Side-chain swaps in a nanobody designed against a BrnT family toxin

The target, a BrnT family toxin from Gemmatimonadota: MAILPDYFPDLEGFQWDAGNQAKNWDGHQVASGEIEQSFFNRPVIVAADRKHSRVEARHYLLGRSNEGRELTITFTIRGRLIRPIMARPMSRRERREYAQRKAVEAEGT

The starting nanobody, numbered sequentially rather than by an antibody scheme: QVQLVESGGGLVQAGGSLRLSCAASGITFFLAKMGWYRQAPGKERELVAGINFLGSKTYYADSVKGRFTISRDNAKNTVYLQMNSLKPEDTAVYYCAAKITLRGRSEYWGQGTQVTVSS

This is the structural model for those sequences.
């Protein structure tokens, strides 16, 4: 028995190509591996990015790399793939929000 | 350690409402497709409602369409099932389920919460 119908596509991975791979490294020295890690290291905060084009929905994520680098990542979904658009270190405000979430999750319930 | 914990079940009169919650821990919640299933005595477990990762799409079984609403709060790692206009036929154990396929395939189930609708 499938948990959800097949017409709900499963996420399969990340989409990287020349259009998005070098930009994050050149601009903020964030490697694609650090970006991918940030989706799997708890905590993760995700929100819609309502300021962008209605043609393709965008989201942002606050997360951390395996080495603890705290990153803000803008991404979209294309088909069954996560497509990172931009990644940068968190702002001071974002780090405060993230720290609050870390404290809540560390108390463990 | 992944846990899905349902709450909000109980006894309610026909026509009434209940709101079920499922709190998830130990997973990157927003990557999961979430679903509510139910199983009545002597019947097979059936999908009642589903919601895609990020909440972009929802699904409802025909028997509950228009009465039940699934939603998710990614900030609280929680999925909800608002059940309105309840009927005795809705009596069942309701289970929360999660599926994540990124970096392998993982499926998780909660322990279930009893919903009893009396006439």
């Amino acid at each position: 028995m499938a948990i959800l119908p097949d017409y709900f596509p499963d996420l399969e991975g990340f989409q990287w190509d020349a259009g998005n791979q070098a930009k994050n490294w050149d601009g903020h020295q964030v490697a694609s591996g650090e970006i991918e890690q940030s989706f799997f290291n708890r905590p993760v905060i995700v929100a819609a990015d309502r300021k962008h084009s209605r043609v393709e929905a965008r989201h942002y994520l606050l997360g951390r790399s395996n080495e603890g680098r705290e990153l803000t990542i803008t991404f979209t979904i294309r088909g069954r793939l996560i497509r990172p658009i931009m990644a940068r270190p968190m702002s001071r405000r974002e780090r405060r929000e993230y720290a609050q979430r870390k404290a809540v999750e560390a108390e463990g319930t | 350690q992944v846990q899905l914990v349902e709450s909000g079940g109980g006894l309610v009169q026909a026509g009434g409402s209940l709101r079920l919650s499922c709190a998830a821990s130990g997973i990157t919640f927003f990557l999961a497709k979430m679903g509510w299933y139910r199983q009545a005595p002597g019947k097979e477990r059936e999908l009642v409602a589903g919601i895609n990762f990020l909440g972009s799409k929802t699904y409802y079984a025909d028997s509950v369409k228009g009465r039940f609403t699934i939603s998710r709060d990614n900030a609280k790692n929680t999925v909800y099932l608002q059940m309105n206009s309840l009927k005795p036929e809705d009596t069942a154990v309701y289970y929360c389920a999660a599926k994540i396929t990124l970096r392998g395939r993982s499926e998780y189930w909660g322990q279930g919460t009893q919903v009893t609708v009396s006439s």

All structures and effects on binding described here were computed, not measured.

Step 1. The starting nanobody served as the reference, the best design so far. L102I changed a CDR3 leucine that lay against target L11, E12, G13, F14 and F40. The swap was predicted to destabilize the complex, and no reliable binding pose emerged. Isoleucine is as hydrophobic as leucine but branches nearer the backbone, a shape this pocket may not accept.

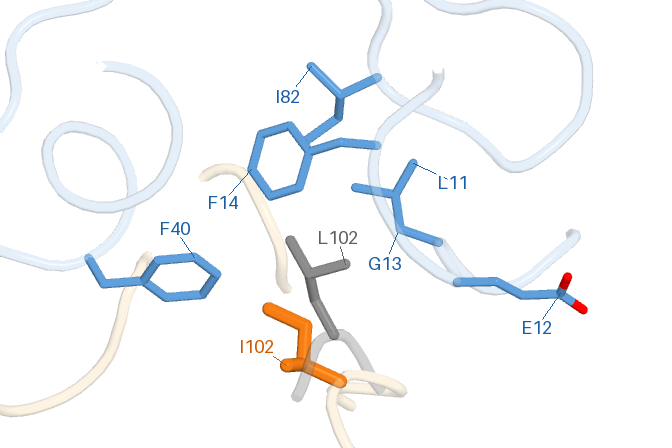
L102I is overlaid on the reference pose near target L11 to F14 and F40, with the old side chain gray, the new one orange and target residues blue. These views use one predicted model apiece and draw its polar contacts as dashes; the text follows the consensus of the predictions, so the two can differ.

Step 2. L54I/T101K altered a CDR2 leucine touching target H59 and I77, and a CDR3 threonine that met target D10 and hydrogen-bonded to the L11 backbone. Predicted stability hardly moved, so the reference stood. I54 lost H59 and K101 lost the hydrogen bond. Binder L31, however, reached target L11, F39 and I82, perhaps offsetting these and other losses.

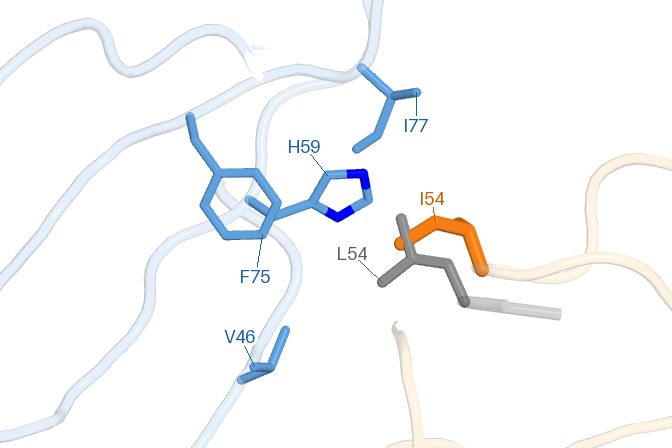
L54I is shown with target V46, H59, F75 and I77.

Step 3. L54F put an aromatic ring in place of the leucine beside target H59 and I77. The complex was predicted to be about as stable as before, and the swap was not kept. F54 held both contacts and added target F75. These strands evidently had room for a ring, though filling it brought no clear benefit alone.

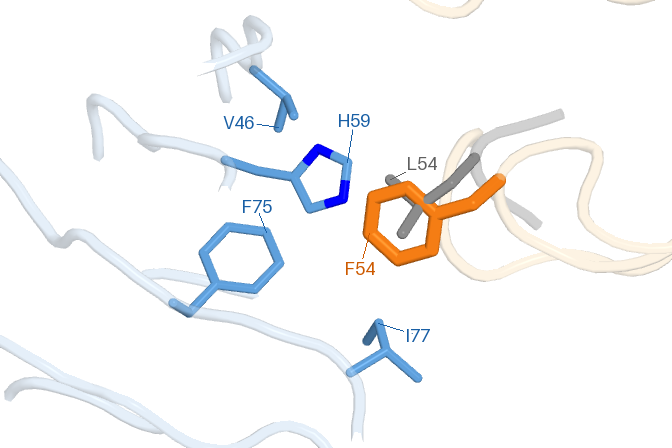
L54F is shown with target V46, H59, F75 and I77.

Step 4. G26E replaced a CDR1 glycine that only grazed target R42. Strong destabilization was predicted, with no dependable pose, and the swap was discarded. Although glutamate might have paired with the arginine, glycine permits backbone angles that other residues resist, and the loop may have needed that freedom.

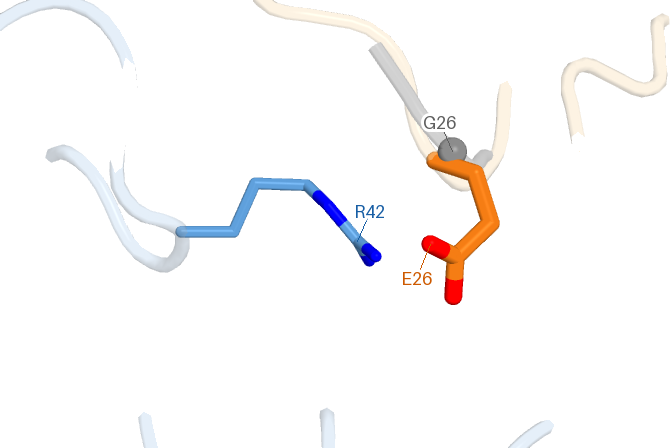
G26E is overlaid on the reference pose near target R42.

Step 5. Y108M exchanged a CDR3 tyrosine at the fringe of target I3. It left predicted stability essentially unchanged and was not adopted. Methionine was just as marginal a contact, suggesting that this position contributed little to the interface.

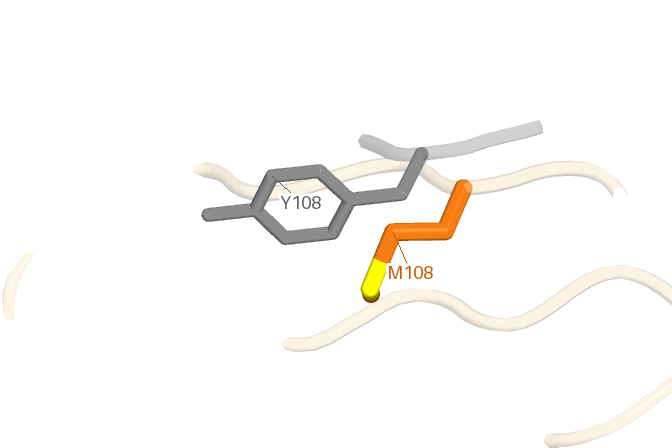
Y108M is shown, with no target residue close enough to draw.

Step 6. L102M changed the leucine seated between target residues 11 to 14 and F40. The model predicted a less stable complex and could not place the nanobody with confidence, so leucine stayed. With both flexible methionine and branched isoleucine falling short, the pocket appeared to select for shape as well as hydrophobicity.

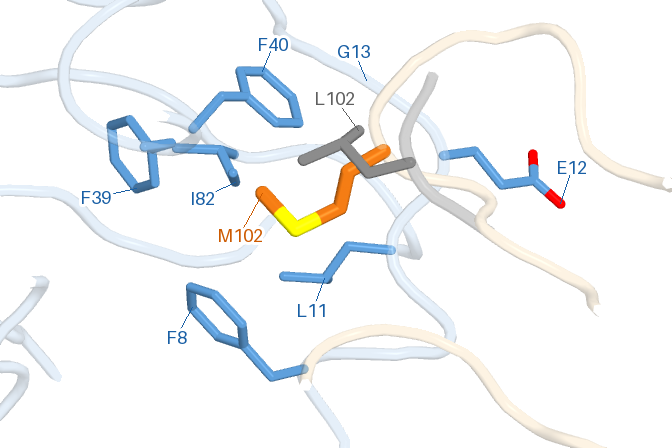
L102M is shown with target residues including L11, E12, G13 and F40.

Step 7. F30Y/K33R/E107Q changed three binder residues. In CDR1, F30 rested on target F39, V44, V46, L61 and F75, while K33 touched target L4 and F8 and formed a salt bridge with D10. In CDR3, E107 lay against target I3. Together the swaps were predicted to destabilize the complex severely and were dropped. No trustworthy pose remained. Burying a hydroxyl in the nonpolar pocket around F30 could have been costly, but the three effects could not be separated.

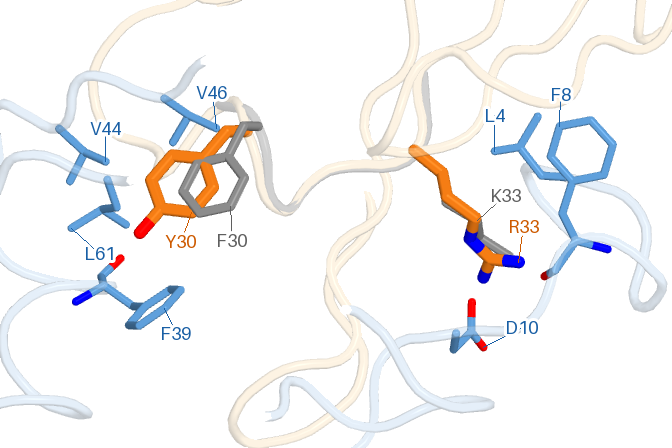
F30Y and K33R are overlaid on the reference pose near target F8, D10, F39, V46 and L61.

Step 8. N52D/F53Y/L54F rebuilt a stretch of CDR2, where N52 touched target F8, F53 touched L11 and I77, and L54 touched H59 and I77. The trio was predicted to stabilize the complex greatly and became the reference. D52 stayed on target F8, Y53 added a hydrogen bond to the L11 backbone, and F54 covered V46, H59 and F75. Since L54F alone had been neutral, the gain probably required one or both of the other swaps, with the new hydrogen bond a plausible contributor.

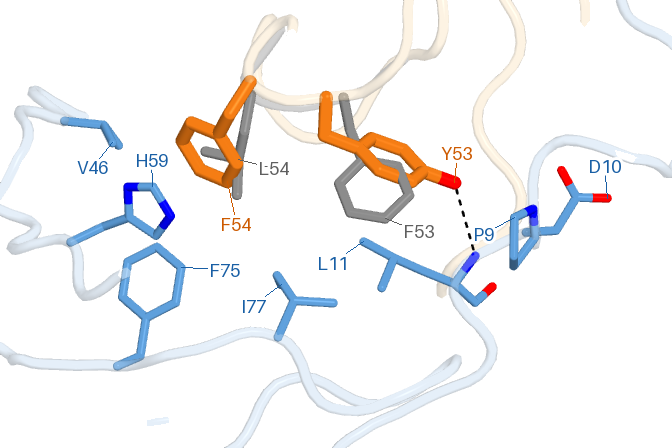
F53Y and L54F are shown with target L11, V46, H59, F75 and I77.

Step 9. F30K/F54Y/R103D altered the ring in the pocket around target F39 and L61, the ring on target V46, H59 and F75, and a CDR3 arginine that touched target F40 and now paired with E36. The prediction was a large loss of stability, without a credible pose, and the reference was retained. A lysine among nonpolar residues or an aspartate facing E36 could each have been responsible, and the added hydroxyl was not tested alone.

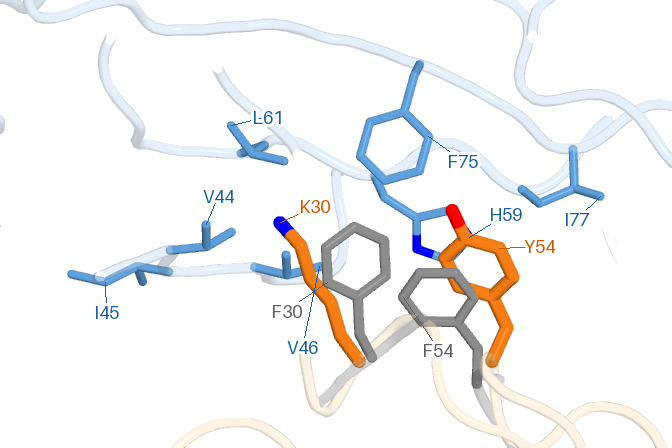
F30K and F54Y are overlaid on the reference pose near target V44, V46, H59, L61 and F75.

Step 10. T28V replaced a CDR1 threonine that hydrogen-bonded to the target F39 backbone and touched V44. This swap was predicted to stabilize the complex and was carried forward. Valine, similar in shape but with a methyl for the hydroxyl, lay against target F40, R42 and V44. On this largely hydrophobic patch, the broader packing apparently outweighed the lost hydrogen bond.

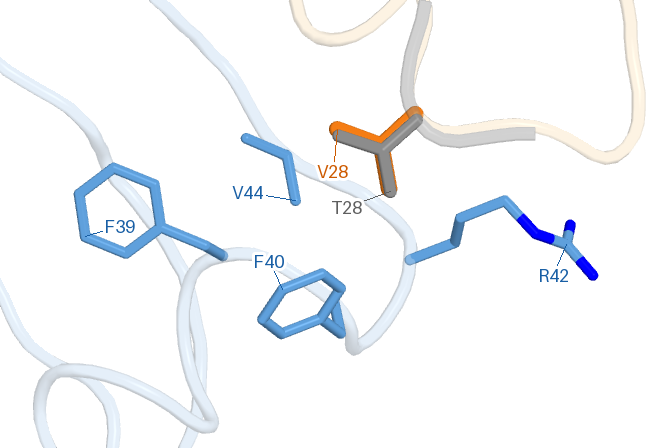
T28V is shown with target F39, F40, R42 and V44.

Step 11. V28T/Y53F reverted the valine on target F40, R42 and V44, and the tyrosine bonded to the target L11 backbone. Predicted stability fell sharply, so neither reversion was kept. T28 recovered its bond to target F39, whereas F53 touched L11 without a hydrogen bond. The fall exceeded the gain from T28V, which suggested that the Y53 hydroxyl mattered in its own right.

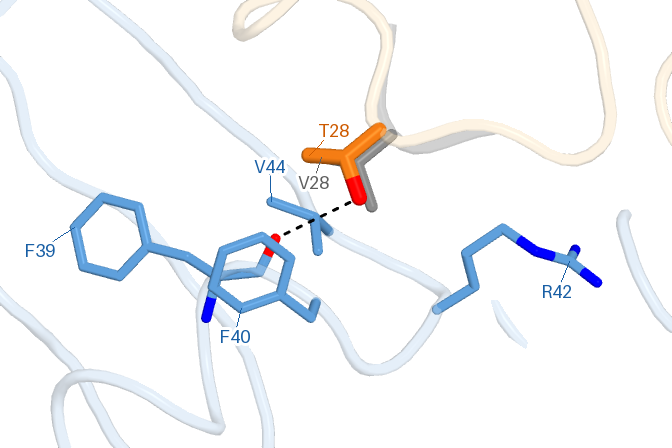
V28T is shown with target F39, F40, R42 and V44.

Step 12. I27S changed a CDR1 isoleucine that made only glancing contact with target R42. It was predicted to destabilize the complex markedly and was set aside. Serine also stayed peripheral, but binder V28 lost target V44, F30 lost F75, and K33 no longer pressed against D10. The isoleucine may have braced the loop from within, positioning its neighbors.

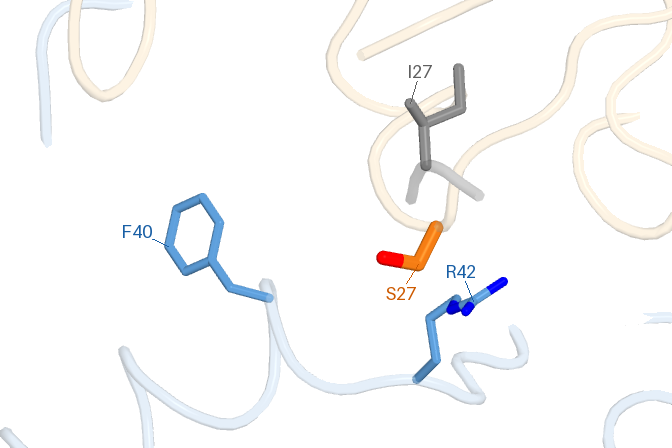
I27S is shown with target F40 and R42.

Step 13. V28F/F30I/T101L replaced the valine beside target F40 and V44, the ring in the adjoining pocket, and the threonine bonded to the target L11 backbone. A much less stable complex was predicted, its pose uncertain, and the reference held. Crowding at position 28, poorer filling at 30 and the loss of a hydroxyl at 101 were all possible causes.

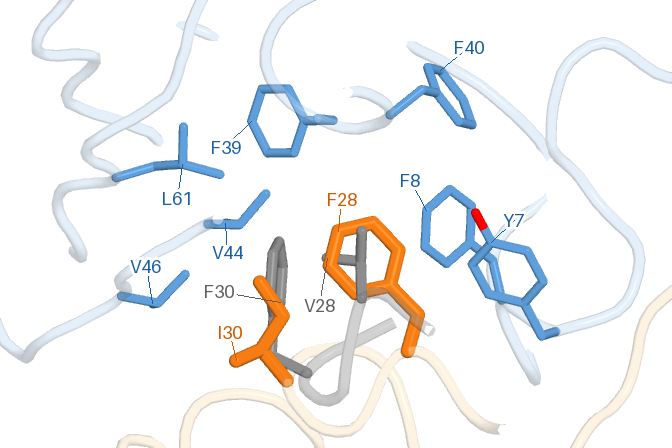
V28F and F30I are shown with target residues including F39, F40, V44, V46 and L61.

Step 14. F30I/E107L changed the ring lying on target F39, V44, V46, L61 and F75, and the glutamate on target I3. The pair was predicted to destabilize the complex and went no further. L107 still touched I3, but I30 retained only V46. Isoleucine was probably too short to span the pocket, although this swap was not isolated.

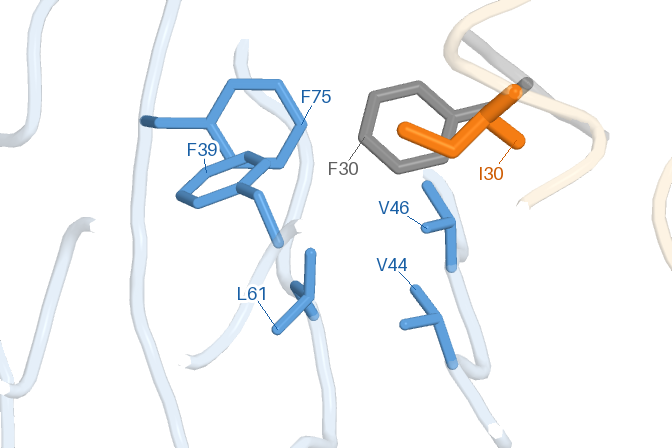
F30I is shown with target F39, V44, V46, L61 and F75.

Step 15. M34F/R105S altered a CDR1 methionine and a CDR3 arginine that just brushed target L4 and D10, respectively. Stability was predicted to decline, leaving the reference in place. F34 only skimmed target I3 and L4, and S105 made no lasting contact. These sparse contacts did not explain the result.

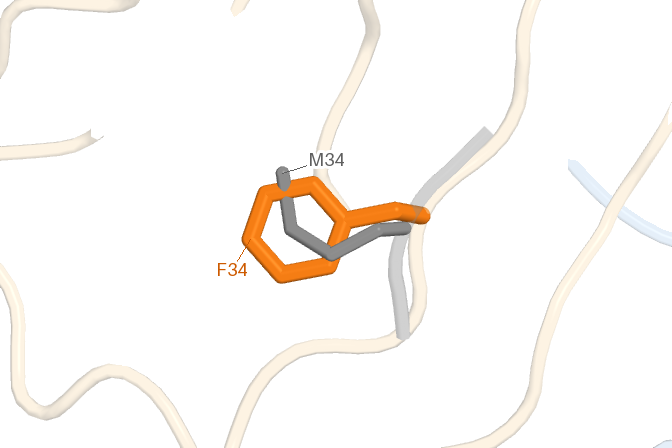
M34F is shown, with no target residue near enough to draw.

Step 16. Y53R/L102V replaced the tyrosine bonded to the target L11 backbone and the leucine between target residues 11 to 14 and F40. The swaps were predicted to destabilize the complex substantially and were abandoned. R53 bonded to the target P9 backbone instead. V102 kept L11 and F40 and made a backbone hydrogen bond with L11, but lost E12, G13 and F14. An underfilled pocket would fit the earlier preference for leucine, though R53 may have shared the cost.

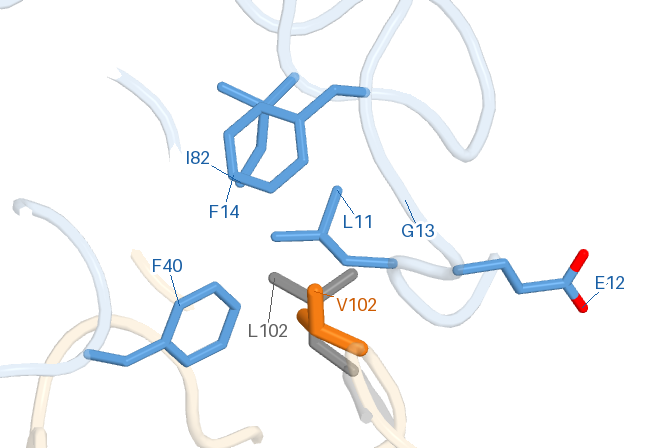
L102V is shown with target L11 to F14, F40 and I82.

Step 17. I51V/E107D shortened a CDR2 isoleucine on the margin of target L4 and F8, and the glutamate against target I3. Predicted to stabilize the complex, this pair became the reference. V51 remained marginal and D107 stayed on I3. Elsewhere, binder K33 gained a salt bridge with target D6, and K99 gained contact with L4 and a hydrogen bond to the I3 backbone, while a few nearby contacts disappeared. The benefit may have come from resettling the target's N-terminal loop, but neither swap could be credited alone.

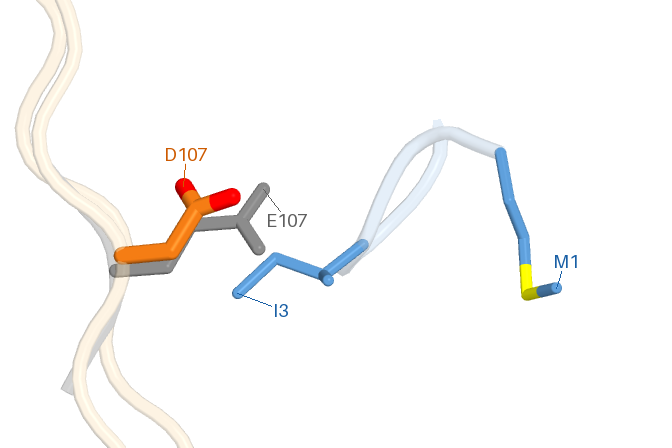
E107D is shown with target M1 and I3.

Step 18. D52G/K57M changed two CDR2 residues that both lay on target F8. The complex was predicted to lose stability, and the swaps were not retained. M57 touched F8 and P9, but G52 scarcely reached F8. Binder K33 also lost its salt bridge with target D6, and binder Y59 lost target Y7. Removing the side chain at 52 may have loosened the hold on this loop, though K57M could also have contributed.

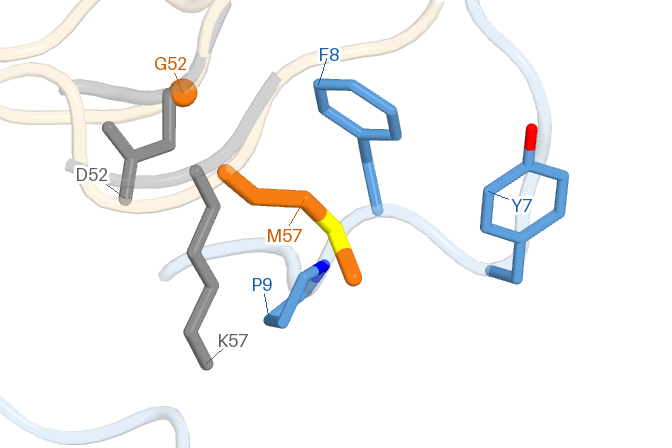
D52G and K57M are shown with target Y7, F8 and P9.

The best design was the reference from step 17, carrying T28V/I51V/N52D/F53Y/L54F/E107D. It had a confidently modelled interface and was predicted to form a far more stable complex than the starting nanobody.

Its sequence: QVQLVESGGGLVQAGGSLRLSCAASGIVFFLAKMGWYRQAPGKERELVAGVDYFGSKTYYADSVKGRFTISRDNAKNTVYLQMNSLKPEDTAVYYCAAKITLRGRSDYWGQGTQVTVSS

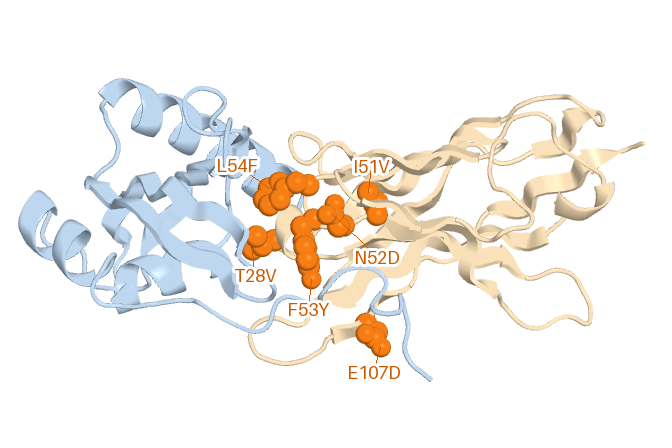
The whole complex is shown with the target pale blue, the nanobody pale orange and the side chains that differ from the start as orange spheres.

For this target, the predictions favored hydrophobic side chains of particular shapes: phenylalanine at binder position 30 in the pocket of target F39, V44, V46, L61 and F75, leucine at 102 between target residues 11 to 14 and F40, and valine at 28 on target F40 and V44. Position 54 accepted several nonpolar residues, with phenylalanine in the best design.

Around that core, the favored design used polar groups. Binder Y53 and T101 hydrogen-bonded to the target L11 backbone, K33 and K99 paired with target D10, K33 also reached D6, and R103 met E36. Aspartates at 52 and 107 accompanied predicted gains, but only alongside other swaps.

The predictions argued against reshaping L102, placing smaller or more polar residues at 30, and removing the Y53 hydroxyl, although the evidence at 30 and 53 came from combined swaps. They also favored leaving binder G26 and I27 intact, since changing either was costly despite how little they touched the target.